Target, an LSM domain protein from Butyrivibrio (possibly a single domain of the full protein): MKLKQFYNKKVNIVTKEEIAFSGVVTEYFYPDENESGKESIVIDSSSGNPVEFYEEDIKIIYNQDII

Starting binder, a nanobody of 126 residues: QVQLVESGGGSVQAGGSLRLSCAASGNTDDILAMGWFRQAPGKEREGVAALIVVVQDQYYADSVKGRFTVSLDNAKNTVYLQMNSLKPEDTALYYCAAGEGNFFQKILDAEDYDYWGQGTQVTVSA

The predicted pose of the binder on its target:
């Protein structure tokens, strides 16, 4: 799925609640690894705690190194 | 559907400035990124500048950093490209583009954009 392409990349994420996060994607989970049946990623955010995002939580995700 | 209309192109001498505008109309609520692209004769289309609508983060090609500025007027659904210190190498047809996709591997990659204007010509003479 589309979230896997961000594994090991520095990303910016804006949630559907319009809350912004940034960090390196350190884990990716296939849909069958989650009870929701949706893929997810974990970022190592600059705030120090890992944050998990499911595809449906994300309004936009993009690579910080986009040039 | 989204319609994009560029304006502000023209001819200018090197060192001059131009400001391009791109008015978006139609079903614009789902637009997440807007960008400027250009194509010179005999060259591939290239990304120039873009911004992420919800946070207005801005991104630039190395060739235009420090000279060009992209900005957004949300009230008018209009994105601008301020082009300063223009060079003959900036001569091209400039396109506005808008994307509804959630997933951008490269914000300056034309394949991530869904809607395109017809372009406005910028010509910079030596």

The site centred on the target strand running from K59 to N63. It extended to loop residues I66 and I67, to a patch around V14 and E18, and to helical residues Q5, F6 and E55. The nanobody's CDR3 paired with the strand through backbone hydrogen bonds, while CDR1 and CDR2 lay against neighbouring side chains. Residues are numbered sequentially along each chain, not by an antibody scheme. All structures and binding effects described here were computed, and experiments might show otherwise.

The first round changed F to D at position 104 in CDR3. The phenylalanine had rested on target I60, with its backbone hydrogen-bonded to target I61 and N63. The mutation was disfavored by the calculation, and the starting nanobody remained the working design. The variant could not be placed reliably on the target, probably because a carboxylate is costly to bury beside an isoleucine.

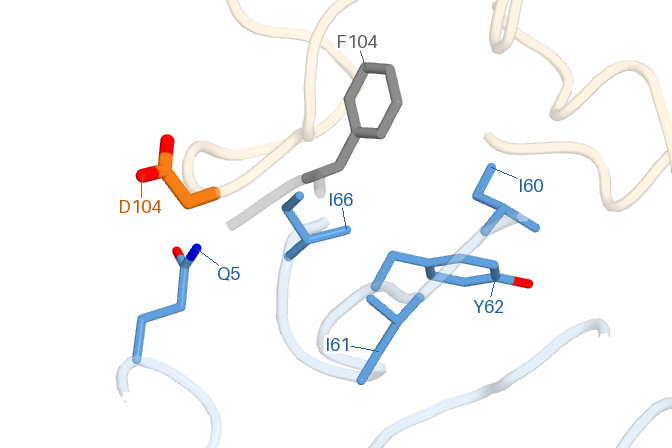
F to D at position 104 near target I60, I61 and Y62, with the old side chain in gray, the new one in orange and target residues in blue. Each close-up shows one of several predicted models, with close polar atoms joined by dashes; a bond that most other predictions lack is treated as absent in the text.

Round 2 combined two CDR2 mutations, I to V at position 52 and Y to W at position 59. Binder I52 had touched target I60 and Y62, while binder Y59 lay against Y62 and I66 and hydrogen-bonded to Y62. The pair was predicted to be neutral and was not adopted. Both new side chains kept the nonpolar contacts, although tryptophan lost the hydrogen bond. Similar chemistry may have sufficed at each position, or opposing effects may have cancelled.

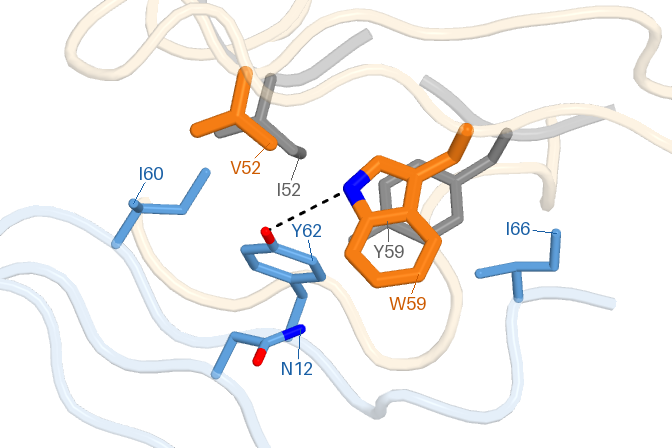
I to V at position 52 and Y to W at position 59, with target I60, Y62 and I66.

Round 3 returned to the phenylalanine lying on target I60, with F to V at position 104. Predicted binding was much stronger, and this variant became the working design. Valine kept the backbone bonds to target I61 and N63 and touched Y62 as well as I60, while binder Q105 gained contact with target F6. A compact, β-branched residue favors strand geometry and plausibly fitted better than the ring, while supplying the nonpolar surface that aspartate lacked.

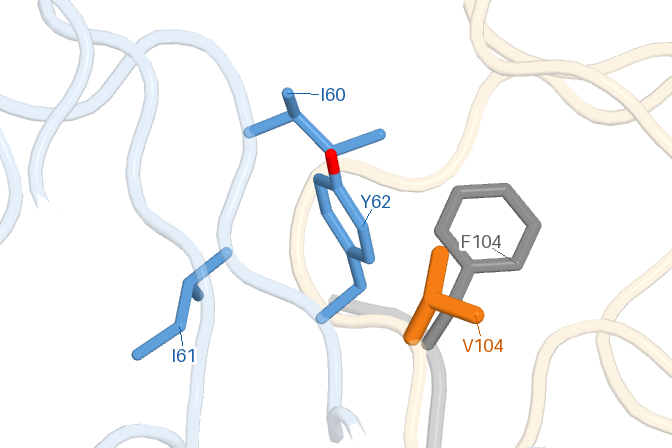
F to V at position 104, with target I60, I61 and Y62.

In round 4, the mutation was D to T at position 57, a CDR2 residue that by then only grazed target Y62. The modelled interface deteriorated sharply, so aspartate was retained. Threonine made equally little contact, but binder Y59 lost its hydrogen bond and packing with Y62, and binder V55 left target V14. New contacts from Y59 to target I67 and from binder Q105 to target K9 and N63 did not compensate. The aspartate may have helped to position its neighbours.

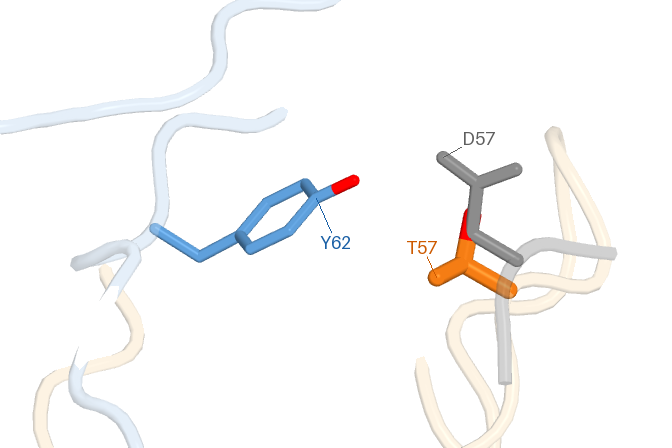
D to T at position 57, beside target Y62.

Round 5 introduced Q to S at position 105 and I to L at position 107, both in CDR3. The glutamine had contacted target Q5 and F6 and hydrogen-bonded to Q5 and, through its backbone, N63; the isoleucine had touched target I66. The calculation favored the pair, and both mutations entered the working design. Serine only brushed the surrounding target residues, whereas leucine reached Y62 in addition to I66. Wider nonpolar contact or relief of crowding could explain the gain, but neither mutation was tested alone.

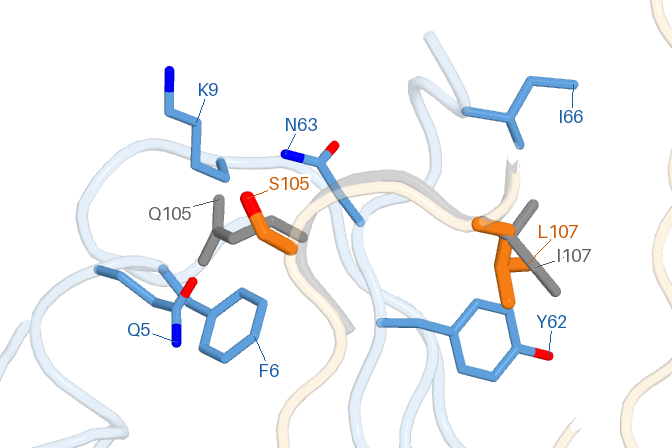
Q to S at position 105 and I to L at position 107, with target Q5, F6, Y62, N63 and I66.

Round 6 exchanged I for L at position 52, where the binder met target I60 and Y62. This was predicted to be strongly deleterious and was discarded. No dependable binding geometry emerged. Leucine has the same volume as isoleucine but branches farther from the backbone. Since β-branched valine had been tolerated in round 2, albeit alongside another mutation, shape seemed to matter here as well as hydrophobicity.

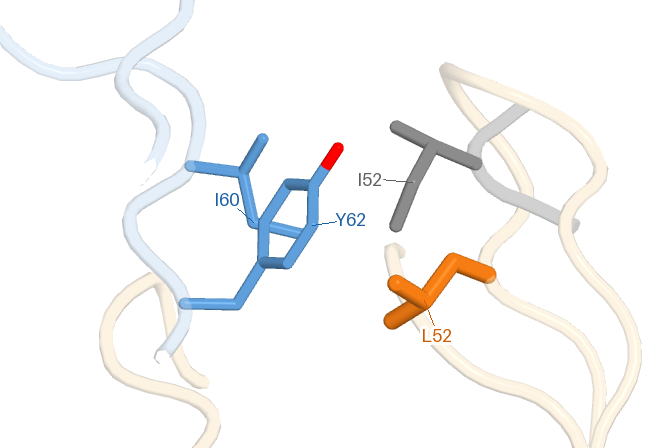
I to L at position 52, with target I60 and Y62.

Binder F103 sat among target K2, L3, F6 and I61, and round 7 changed F to Y at this position. Predicted binding was far weaker, and phenylalanine stayed. The model could not settle on a complex, suggesting that this largely nonpolar pocket offered the added hydroxyl too little room or no hydrogen-bonding partner.

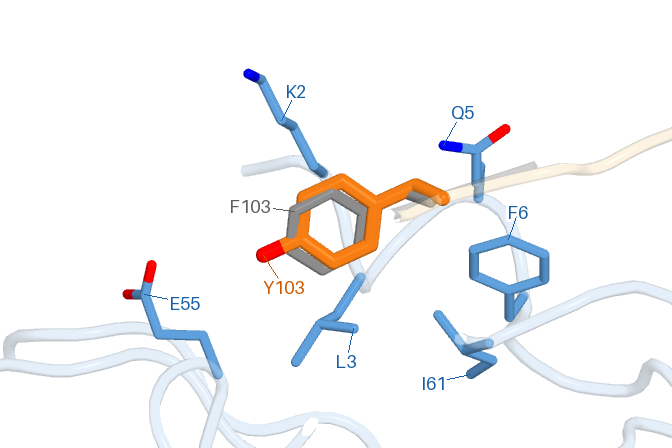
F to Y at position 103, with target K2, L3, F6 and I61.

Round 8 tested L to M at position 108. The leucine lay against target I66 and I67 and shared a backbone hydrogen bond with I66. The modelled interface was essentially unchanged, and the working design kept leucine. Methionine reproduced all of these interactions, as might be expected if the position accepted flexible nonpolar side chains of similar size.

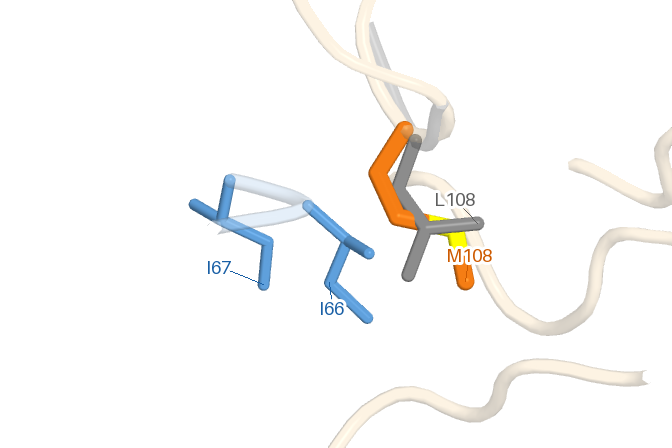
L to M at position 108, with target I66 and I67.

In round 9, S to T at position 105 accompanied L to E at position 108. The serine had lightly touched target Q5, F6, N63 and D65, and the leucine had covered I66 and I67. The calculation strongly disfavored the combination, which was dropped. The binder's placement became uncertain. A charge against two isoleucines was a plausible cause, although crowding by the threonine methyl group could not be excluded.

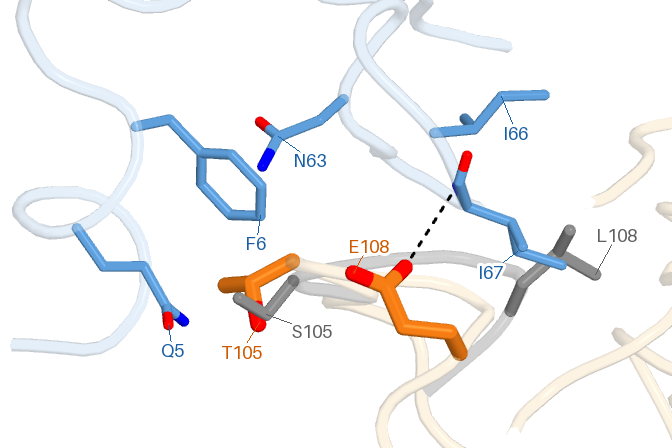
S to T at position 105 and L to E at position 108, with target Q5, F6, N63, I66 and I67.

Round 10 replaced V with E at position 54, a CDR2 residue in contact with target V14, E18 and K59. A large loss of predicted binding followed, and valine was kept. The variant had no well-defined bound arrangement. Although target K59 offered an opposite charge, repulsion from E18 and the loss of nonpolar contact with V14 may have outweighed it.

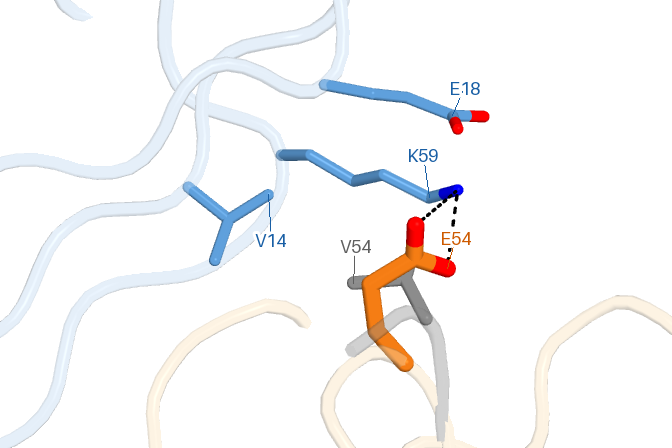
V to E at position 54, with target V14, E18 and K59.

The mutation in round 11 was L to D at position 107, where leucine bridged target Y62 and I66. It was predicted to be highly deleterious and was rejected, with the complex no longer reliably modelled. Both isoleucine and leucine had been accommodated here, so the likely problem was a short, charged side chain facing a hydrophobic surface.

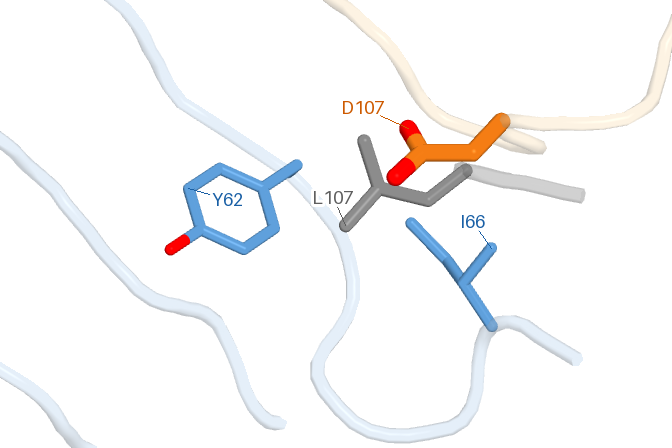
L to D at position 107, with target Y62 and I66.

Round 12 paired V to L at position 55 with K to M at position 106. Binder V55 had touched target V14, and binder K106 had lain along target N63, I66 and I67, hydrogen-bonding to the I67 backbone. The modelled interface deteriorated greatly, and neither mutation was kept. No trustworthy placement was obtained. Methionine lacks lysine's amino group and leucine might have fitted poorly against V14, but their effects could not be separated.

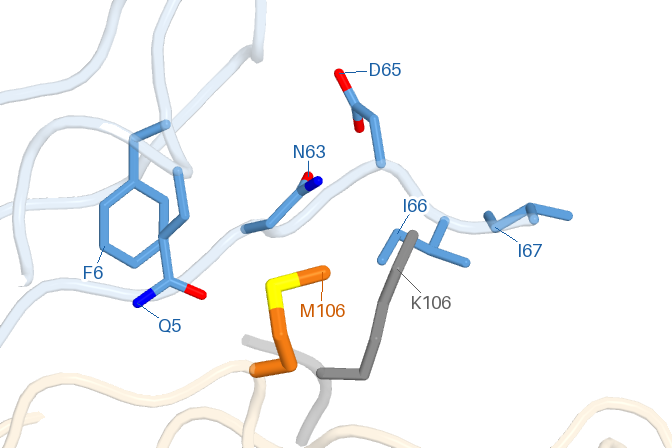
K to M at position 106, with target N63, I66 and I67.

Round 13 changed Y to I at position 59, where the binder's tyrosine contacted target Y62 and I66 and hydrogen-bonded to Y62. Predicted binding was much weaker, so the tyrosine remained. Isoleucine touched only I66, and although binder D57 gained a hydrogen bond to Y62, binder L107 and L108 lost packing with I66 and I67, respectively. Tryptophan had also lacked the hydrogen bond in the neutral pair of round 2, which suggested that an aromatic ring reaching Y62 mattered more than the hydroxyl.

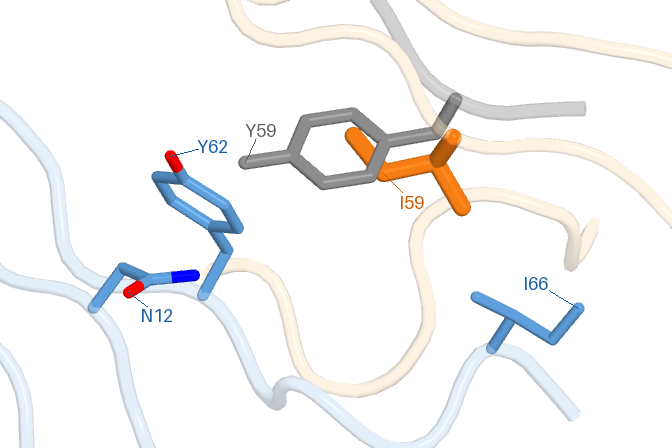
Y to I at position 59, with target Y62 and I66.

In round 14, D became L at position 109, a CDR3 residue in only marginal contact with target I66. The calculation showed no clear preference, and the working design was left as it was. Leucine was just as peripheral, so its added hydrophobicity probably had little target surface to act on.

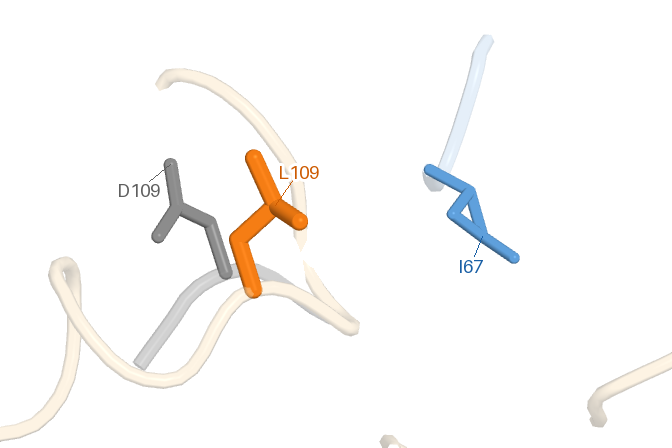
D to L at position 109, near target I67.

Round 15 combined V to F at position 55 with Y to I at position 59, replacing the residues that touched target V14 and target Y62 and I66, respectively. The pair was disfavored by the calculation and set aside. The binder shifted, with phenylalanine spreading over target N12, I13, V14 and A20, while isoleucine again missed Y62. Binder L32 gained contacts, but I52 and V54 lost some, and binder D30 approached the like-charged target E18. The penalty was smaller than for isoleucine alone, so phenylalanine may have compensated in part.

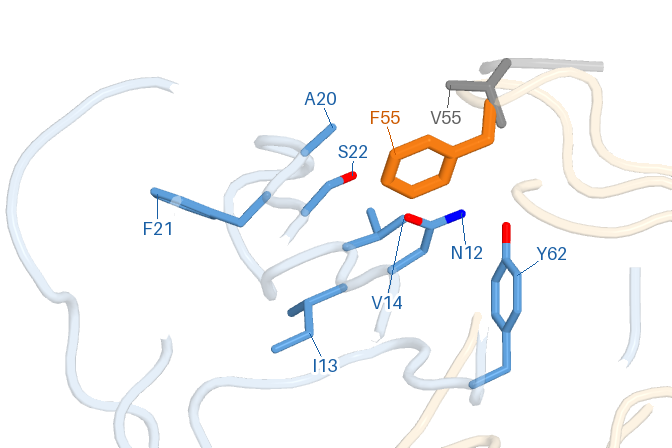
V to F at position 55, with the old binder laid onto the new pose, near target N12, I13, V14 and A20.

Round 16 made the change N to D at position 102 in CDR3. The asparagine had hydrogen-bonded to the backbone of target K59, while its own backbone paired with target I61. The mutation was predicted to be severely deleterious and was not retained. The bound position was poorly determined. Aspartate cannot donate a side-chain hydrogen bond to a backbone carbonyl, and its charge may also have been repelled by target E55.

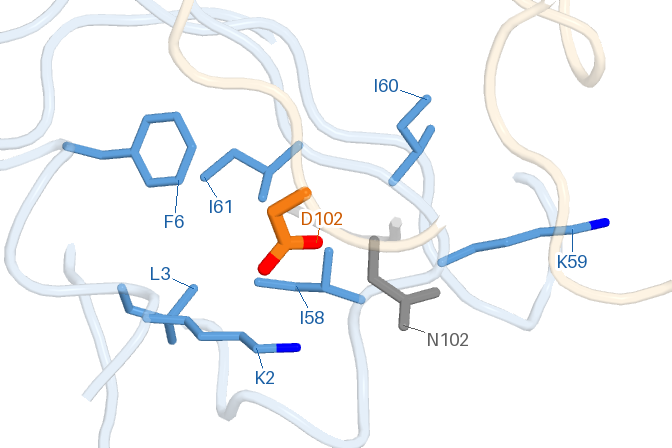
N to D at position 102, with target I58, K59, I60 and I61.

Round 17 addressed the same asparagine, bonded to target K59 and I61, with N to R at position 102. The modelled interface improved, and arginine joined the working design. It preserved the backbone pairing with I61, lay along K59, formed a salt bridge with target E55 and hydrogen-bonded to the backbones of E55 and I58. Binder S105 also gained a backbone hydrogen bond to target N63. These gains apparently outweighed the nearby positive charge of target K16 and, together with the aspartate result, pointed to a preference for a hydrogen-bond donor.

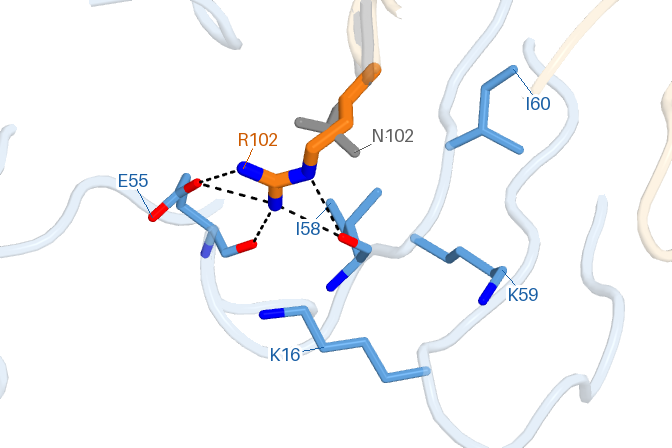
N to R at position 102, with target K16, E55, I58 and K59.

The best design overall thus carried R102, V104, S105 and L107. Its interface was modelled with confidence, and its predicted binding was far stronger than that of the starting nanobody.

Final sequence: QVQLVESGGGSVQAGGSLRLSCAASGNTDDILAMGWFRQAPGKEREGVAALIVVVQDQYYADSVKGRFTVSLDNAKNTVYLQMNSLKPEDTALYYCAAGEGRFVSKLLDAEDYDYWGQGTQVTVSA

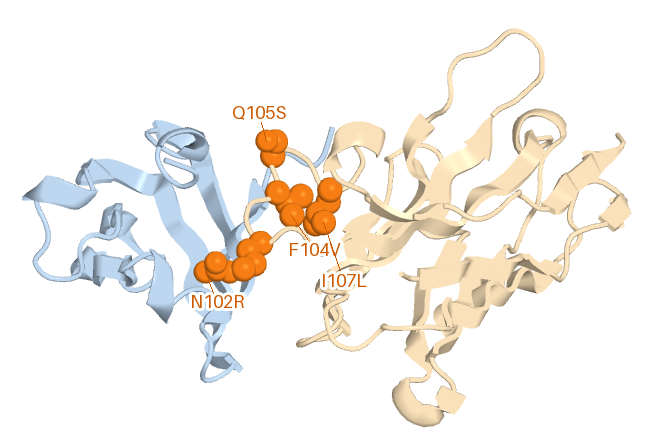
The final complex, with the target in pale blue, the binder in pale orange and the side chains that differ from the start as orange spheres.

Taken together, the predictions favored a binder whose CDR3 paired its backbone with target I61, N63 and I66 and covered the adjacent hydrophobic surface with well-fitted side chains. In that loop they favored arginine at position 102 reaching target E55, phenylalanine at 103 in the pocket by L3 and F6, and compact valine at 104 against I60 and Y62. Serine at 105 and leucine at 107 were favored as a pair, with lysine retained at 106 and leucine or methionine at 108. In CDR2, the preferred pattern was a β-branched nonpolar residue at 52, valine at 54, aspartate at 57 and an aromatic ring at 59 against target Y62. The calculations argued against acidic residues at binder positions 54, 102, 104 and 107, and possibly 108, and against even the conservative changes to leucine at 52 and tyrosine at 103.